A site spread along helices offers a binder a long, shallow surface on which chemistry changes from one turn to the next. In the flagellar protein FliJ, the site combined a hydrophobic patch, a short loop and a stretch rich in asparagine and lysine. A partner had to cover the nonpolar side chains while accommodating polar groups that water could serve just as well.

The target sequence was: MKRFVWRLQRVLDIKTKEEQRKKKELLELTEKLAQARRELLIQNKILQDIISDIASKKPQKRLGEQEFFLKYSTASNEKIKKLKNKINQLELLQREKITEVLKVKRFKEGLEKLRAEAKRQFITEQEKLEQKELDETATISFAREILKPIGS

The starting design, an 88-residue helical minibinder, was: GEEEEEEEEERQEQIERAKKLLAQIGQKIKQTVDTIAKLATAIAETSDKEKKKKAVDDFMDALQQLGQLLWLLYSTIEELIEIIKEAA

Backbone model:
Amino acid sequence: MKRFVWRLQRVLDIKTKEEQRKKKELLELTEKLAQARRELLIQNKILQDIISDIASKKPQKRLGEQEFFLKYSTASNEKIKKLKNKINQLELLQREKITEVLKVKRFKEGLEKLRAEAKRQFITEQEKLEQKELDETATISFAREILKPIGS
Amino acid sequence: GEEEEEEEEERQEQIERAKKLLAQIGQKIKQTVDTIAKLATAIAETSDKEKKKKAVDDFMDALQQLGQLLWLLYSTIEELIEIIKEAA
Repeated sequence: MKRFVWRLQRVLDIKTKEEQRKKKELLELTEKLAQARRELLIQNKILQDIISDIASKKPQKRLGEQEFFLKYSTASNEKIKKLKNKINQLELLQREKITEVLKVKRFKEGLEKLRAEAKRQFITEQEKLEQKELDETATISFAREILKPIGS
Repeated sequence: GEEEEEEEEERQEQIERAKKLLAQIGQKIKQTVDTIAKLATAIAETSDKEKKKKAVDDFMDALQQLGQLLWLLYSTIEELIEIIKEAA
């Protein structure tokens, strides 16, 4: 029985590596997005903690903290805006990468389907050749048995 | 006496700090309201979905900032009132 060799195997191998590379790129984008979202949550919590701290103190002893909050909240709100912009950009990149991964995956799956059909045809053809050889052997054996001399 | 004069001078310094802070908060509120008005106009005039979405996000951020400033304004007015009550 001959080995199955598929003419498009190199193309399938190339697309498999391409899919793996794009999946890795998608994972990296997803990790960056998660990190940016965590940083945003931390910045919002810091602002809320400062507000809570000021609110918990008596009016006479919080003027310096109120002065600090005005300056800090200006810088913090600007950082929050930059983080939200970064998150929006990463979300767009992530959606684009997901589309790229799906396109390569679908192309690879199409190739795998073609290979499976080619292999089935190859196996069917090999089985037909083996059956033909068995039929020929049986015919030869029958002819030899008929031609045997009748013994004495 | 001398102790009473120092306490009154310190109280006057606290009053001036609170007034300065109120002026700074007021200026920031004015800037934030101007930003909100510009963003509201941009939202109404833009037809590009992505630019409109960004303008709405910026508008919501500006509203949150305004809320923080109004809270700080109220808190600083409360501070000034308490300082003045102690002087009376």

All structures and changes in binding described here came from computation, not measurement.

In the starting model, the binder's second helix laid Trp71 against the target's Ile51, Ile54 and Phe69, and Leu72 against its Gln66, Phe69 and Leu70. Leu21 and Ile25, from the binder's first helix, also covered that leucine. Salt bridges flanked this core, joining the binder's Arg17 to Glu67, Asp61 to Lys84, and Glu78 and Glu79 to Arg62. Each new design was made from the best one so far, called the template, and compared with it.

The Q65E variant showed unchanged predicted binding to the target. Gln65, in the binder's second helix, had only grazed the target's Asn77, whereas the similarly sized glutamate packed against it. The closer contact brought no evident return for the added charge, and the starting design remained the template.

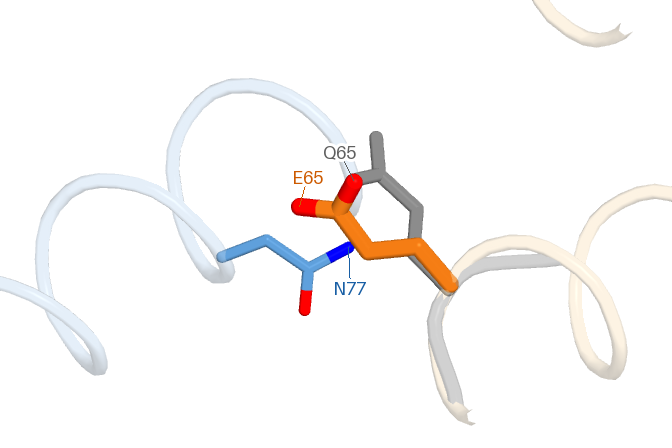
Q65E beside the target's Asn77, with the old side chain in gray, the new one in orange and the target's residues in blue. In every panel, a dashed line is a polar contact in that particular model; some don't hold up in repeat predictions, and the text doesn't count them.

Following E79W, the complex was predicted to be more stable. Glu79, farther along the same helix, had rested on the target's Pro59 and Leu63 and paired with Arg62. Tryptophan gave up the salt bridge and the proline contact, but packed on Gln60 and Leu63 and hydrogen-bonded to the Gln60 backbone. Nearby, the binder's Thr76 gained a hydrogen bond to Gln66, while its Ser75 lost a backbone hydrogen bond with Arg62. An uncharged side chain able to engage the loop backbone may have been worth more than an exposed ion pair. This design became the template.

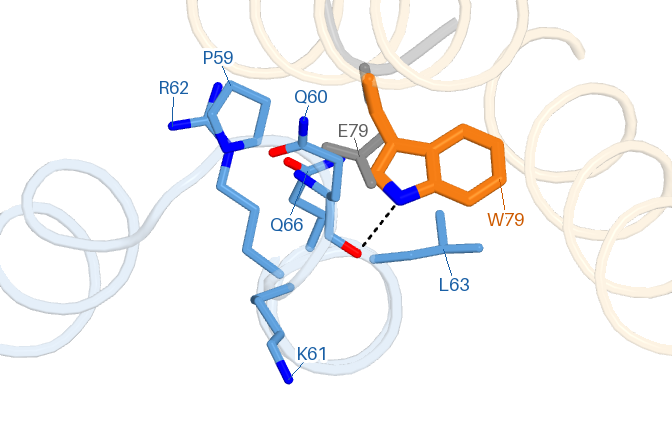
E79W with the target's Pro59, Gln60, Lys61, Arg62, Leu63 and Gln66.

When the D61S variant was assessed, it was predicted to bind more strongly than the template. Asp61, in the binder's second helix, had packed on the target's Lys84 and formed a salt bridge with it; serine made a hydrogen bond to that lysine instead. Earlier in the helix, the binder's Lys53 and Asp57 both acquired hydrogen bonds to the target's Asn88. The local exchange alone did not explain the gain, which may have reflected a better fit along this part of the helix. D61S was carried forward with E79W.

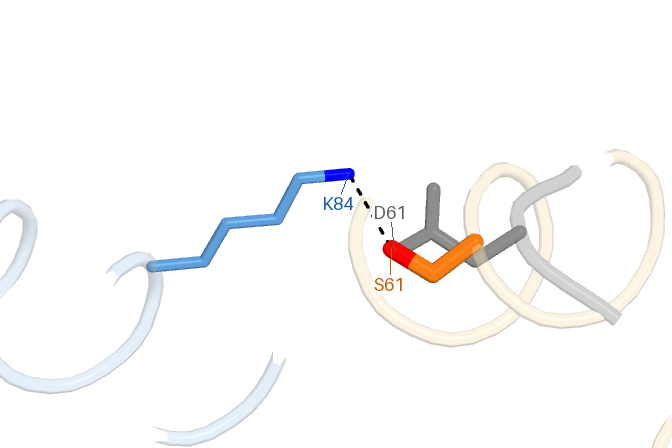
D61S beside the target's Lys84.

Carrying D57N and W79T, the binder was expected to bind better than the template. Asn57 preserved the aspartate's hydrogen bond to the target's Asn88, now without a charge. Thr79 relinquished the tryptophan's contacts with Gln60 and Leu63, packed on Pro59, and hydrogen-bonded to the Pro59 backbone, Arg62 and Gln66. A small side chain bearing both a hydroxyl and a methyl group plausibly suited this partly polar corner.

Elsewhere, the binder's Lys53 and Lys54 packed on Asn88 and Asn85 respectively, although Lys53 also approached the like-charged Arg95 of the target. The hydrogen bonds from the binder's Ser61 to Lys84 and from Thr76 to Gln66 disappeared. Since the substitutions arrived together, neither could be credited alone. Both joined D61S in the new template.

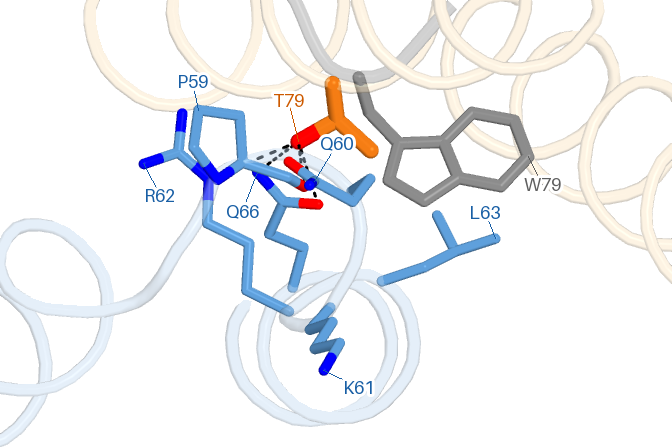
W79T with the target's Pro59, Gln60, Lys61, Arg62, Leu63 and Gln66.

The N57S variant, modelled with the target, seemed no different as a binder. The shorter serine lost the hydrogen bond to the target's Asn88 and lay only loosely against Lys84, Asn85 and Asn88. That bond apparently contributed little, as is common where water can replace a partner. The template kept Asn57.

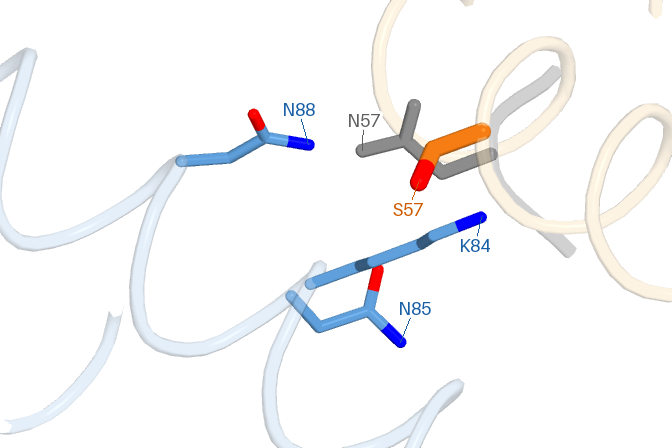
N57S near the target's Lys84, Asn85 and Asn88.

The variant combining Q14N and Q65E showed no change in computed binding. In the binder's first helix, glutamine and asparagine at position 14 each merely brushed the target's Leu63. At position 65, glutamine already packed on Asn77 in this template, and glutamate did likewise. The binder's Thr79 picked up a contact with Leu63, but neither substitution was retained.

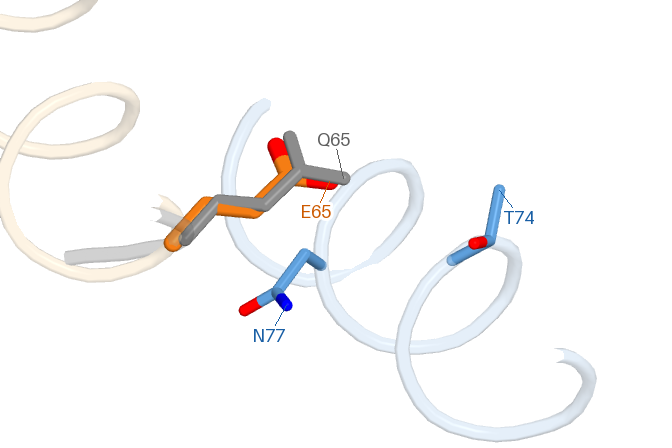
Q65E with the target's Thr74 and Asn77.

Following A88Q, the modelled complex was about equally stable. This position formed the binder's C-terminus, beyond the second helix, and neither alanine nor glutamine made lasting contact with the target. The added amide had no partner across the interface, and the template stood.

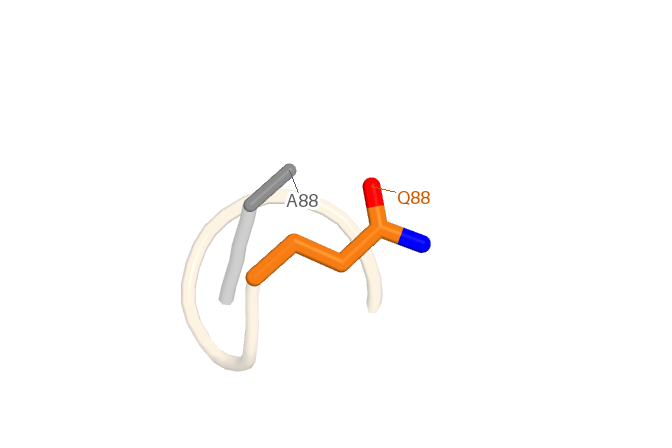
A88Q, with no target residue near enough to be drawn.

On assessment, the A62G variant was predicted to bind about as strongly as the template. Position 62 lay within the binder's second helix but did not engage the target with either residue. Glycine generally destabilizes helices, although no such cost was apparent in this comparison of binding. Alanine was kept.

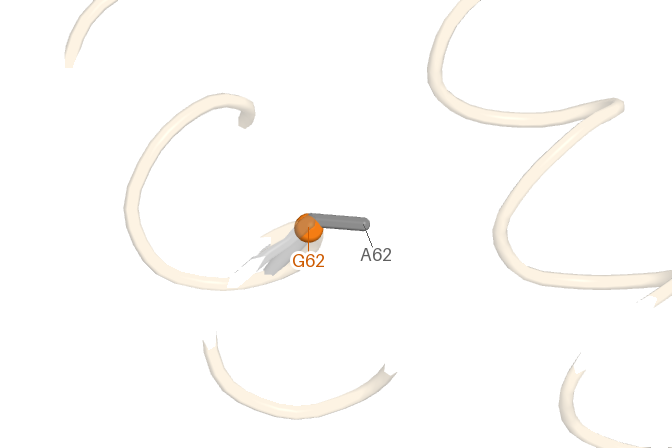
A62G, with no target residue within drawing range.

Carrying E86D, the binder was expected to bind like the template. Glu86, near the end of its second helix, had packed on Gln60 in the target's loop. Aspartate, shorter by a methylene group, scarcely reached that residue. The contact therefore seemed peripheral, and the template was unchanged.

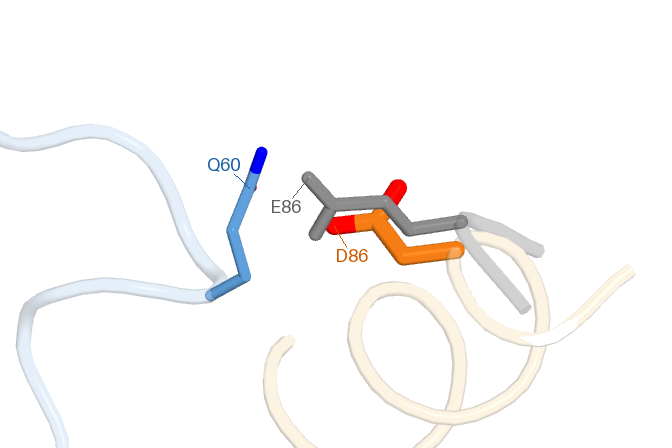
E86D beside the target's Gln60.

The K54R variant appeared, in the model, to be an equivalent binder. Lysine and arginine at this position in the binder's second helix both packed on the target's Asn85. The guanidinium group offered more hydrogen-bond donors but found no new partner on the target, and Lys54 stayed.

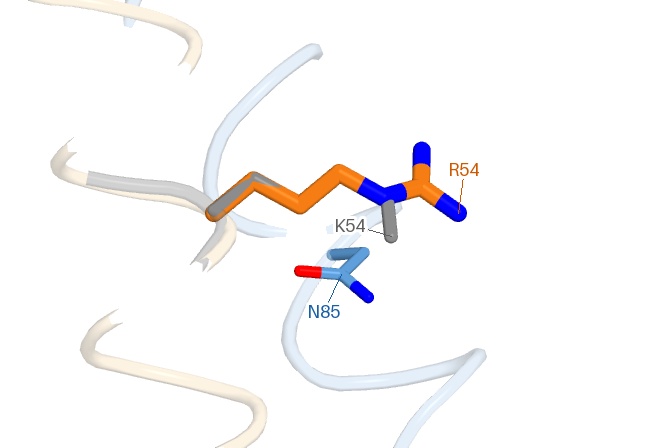
K54R beside the target's Asn85.

The L73F variant showed essentially the same predicted binding as the template. Although it followed the binder's Trp71 and Leu72 in sequence, position 73 made no sustained target contact as either leucine or phenylalanine. Thr79 of the binder again met the target's Leu63, without evident benefit. The substitution was not carried forward.

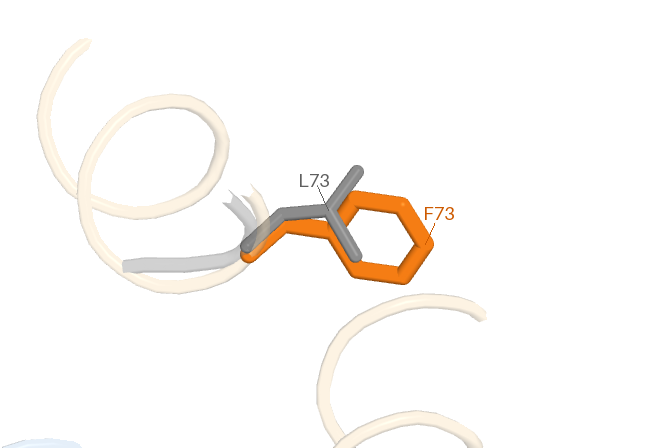
L73F, with no target residue close enough to be shown.

Following E86L, the computed stability of the complex was much as before. Leucine packed on the target's Gln60 as glutamate had, and the binder's Thr79 once more reached Leu63. With a long acid, a short acid and a hydrocarbon all faring alike, position 86 appeared to have little chemical preference. The template retained glutamate.

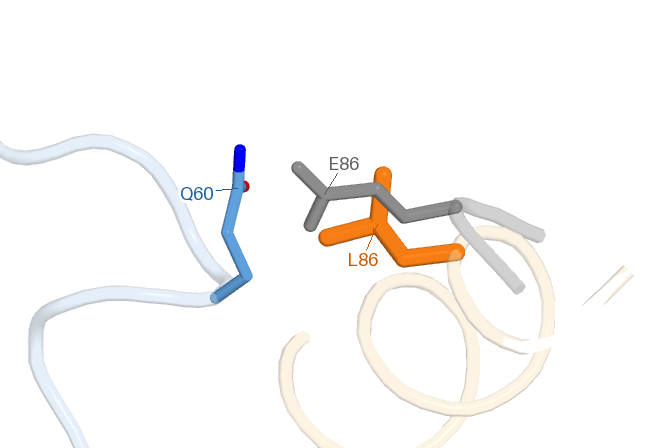
E86L beside the target's Gln60.

Assessed against the target, the R17K variant was predicted to bind as strongly as the template. Arg17, in the binder's first helix, had packed on the target's Leu63 and formed a salt bridge with Glu67. Lysine kept the charge but lost the bridge and only skimmed Leu63, against which the binder's Thr79 now packed. The ion pair thus seemed dispensable, perhaps because its attraction was offset by the cost of shedding water. Arg17 remained.

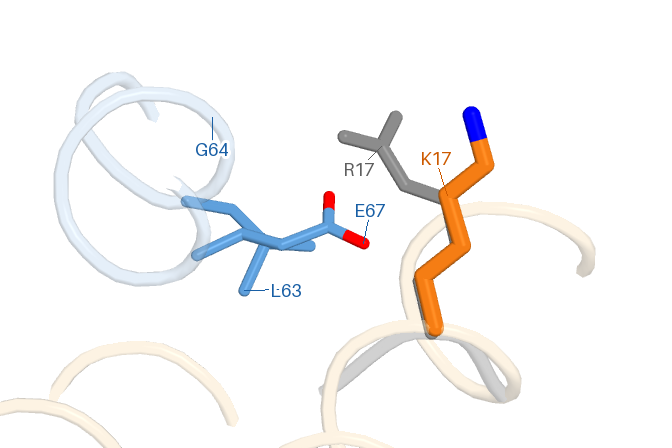
R17K with the target's Leu63, Gly64 and Glu67.

With K28R and I83L, the binder was expected to perform like the template. Lys28, in its first helix, had hardly touched the target's Thr74, whereas the longer arginine packed on it and formed a hydrogen bond. In the second helix, leucine at position 83 reproduced the isoleucine's packing on the target's Gln60. The richer contacts gave the pair no net advantage, and neither substitution was adopted.

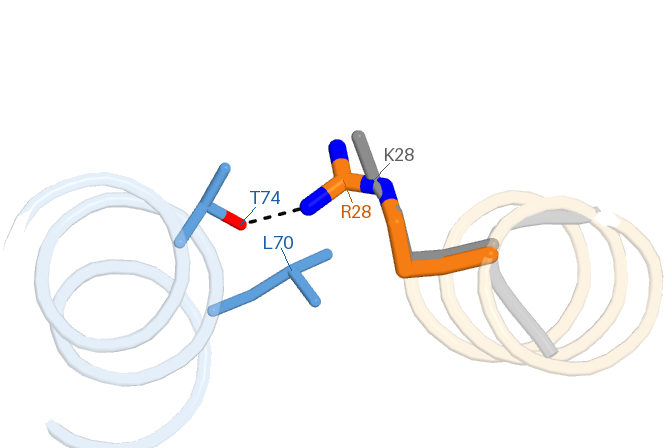
K28R with the target's Leu70 and Thr74.

The variant bearing I25T and K28R also seemed no different in modelled binding. The binder's Ile25 had packed on the target's Leu70, and the smaller, more polar threonine largely withdrew from it. Arg28 again hydrogen-bonded to the target's Thr74. A loss and a gain might have cancelled, or both might have been minor; the pairing could not distinguish these possibilities. The template was kept.

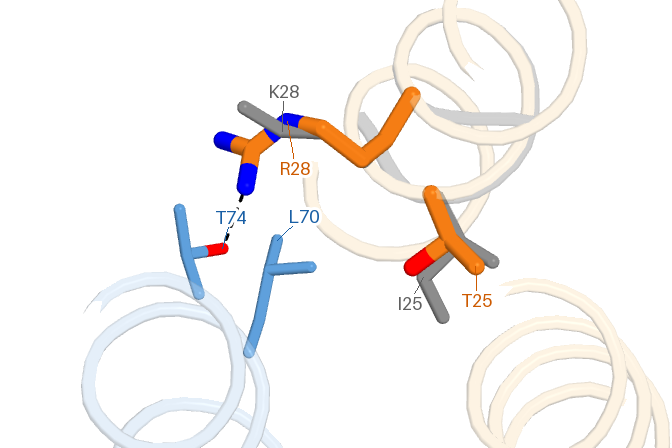
K28R and I25T with the target's Leu70 and Thr74.

The Q65E variant, now made singly on the current template, showed unchanged predicted binding. Amide and carboxylate both packed on the target's Asn77. Together with the earlier designs, this suggested that the binder's position 65 was indifferent to that difference in charge, and glutamine stayed.

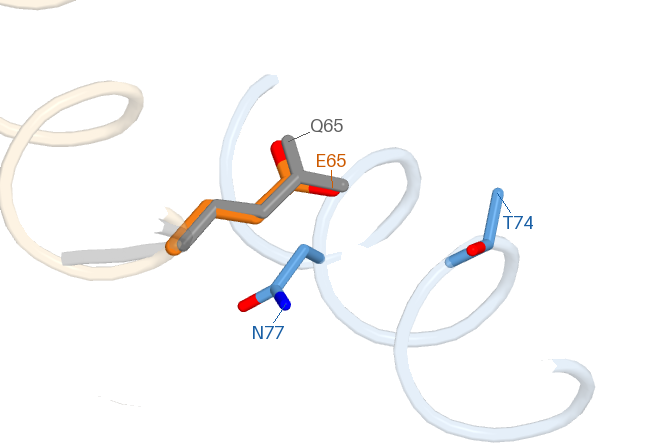
Q65E near the target's Thr74 and Asn77.

Following K54E and S61N, the complex was predicted to be equally stable. Despite its reversed charge, the binder's Glu54 packed on the target's Asn85 as lysine had. Ser61 had by now only a glancing contact with the target's Lys81 and Lys84, whereas asparagine packed on Lys81 and hydrogen-bonded to the backbone of Asn77. The pair was tolerated without net benefit and was not retained.

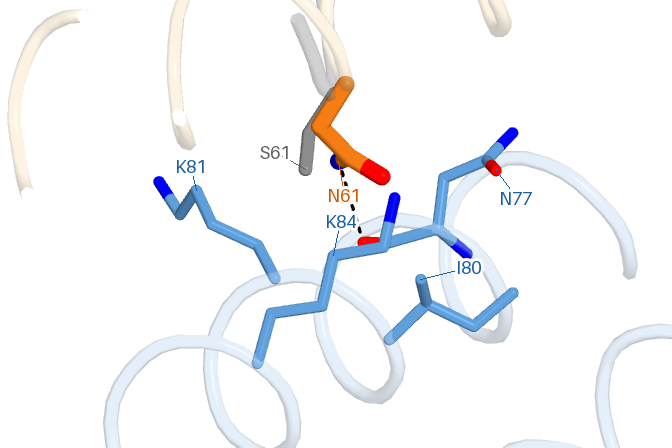
S61N with the target's Asn77, Ile80, Lys81 and Lys84.

The variant with A18T and E86L was computed to bind about as strongly as the template. Threonine at position 18, in the binder's first helix, packed on the target's Leu63 just as alanine had. Leu86 again took over the glutamate's contact with the target's Gln60. Neither brought a new interaction, and the template stood.

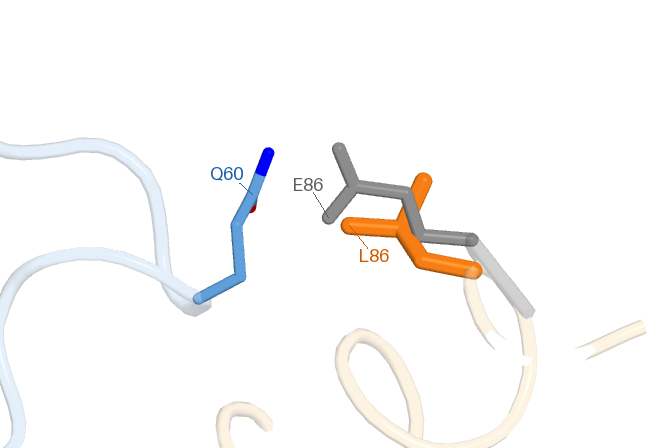
E86L next to the target's Gln60.

The best design overall thus differed from the start by D57N, D61S and E79T. It was predicted to bind far better than the starting design, through a confidently modelled interface.

Its sequence was: GEEEEEEEEERQEQIERAKKLLAQIGQKIKQTVDTIAKLATAIAETSDKEKKKKAVNDFMSALQQLGQLLWLLYSTIETLIEIIKEAA

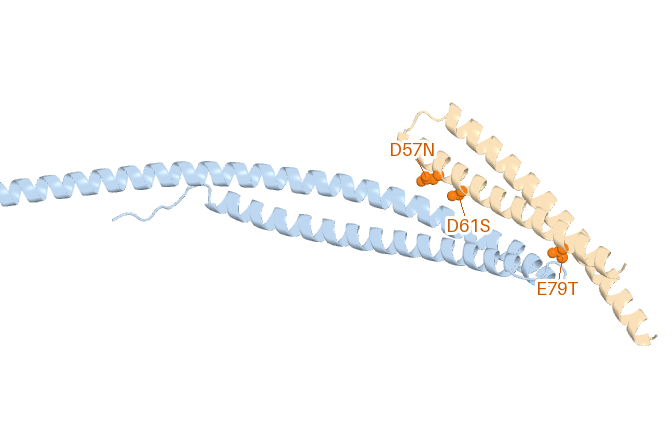
The whole final complex, with the target in pale blue, the binder in pale orange and the side chains that differ from the start as orange spheres.

The predictions favored a binder with a nonpolar centre and largely polar margins. In the final model, the binder's aromatic Trp71 and aliphatic Leu21, Ile25 and Leu72 covered the patch formed by the target's Ile51, Ile54, Phe69 and Leu70. Around them, the binder's Gln64, Gln68, Ser75 and Asp58 hydrogen-bonded to Asn44, Asn77, Gln66 and Asn85 respectively, and Glu78 paired with Arg62. Of these binder positions only 25 was varied, so their importance was inferred from the structure.

At the target's loop, the models favored an uncharged residue at binder position 79 that could hydrogen-bond to the backbone: tryptophan, or threonine as introduced alongside Asn57. Facing the target's lysines and asparagines, they favored neutral polar residues, with serine at binder position 61 and either asparagine or serine at 57. The residues to avoid were glutamate at 79 and aspartate at 61, even though each formed a salt bridge. The predictions offered little reason to elaborate positions 62, 73 and 88, which did not engage the target, or to pursue extra contacts at 28, 54, 65 and 86, where the side chains tried left expected binding much the same.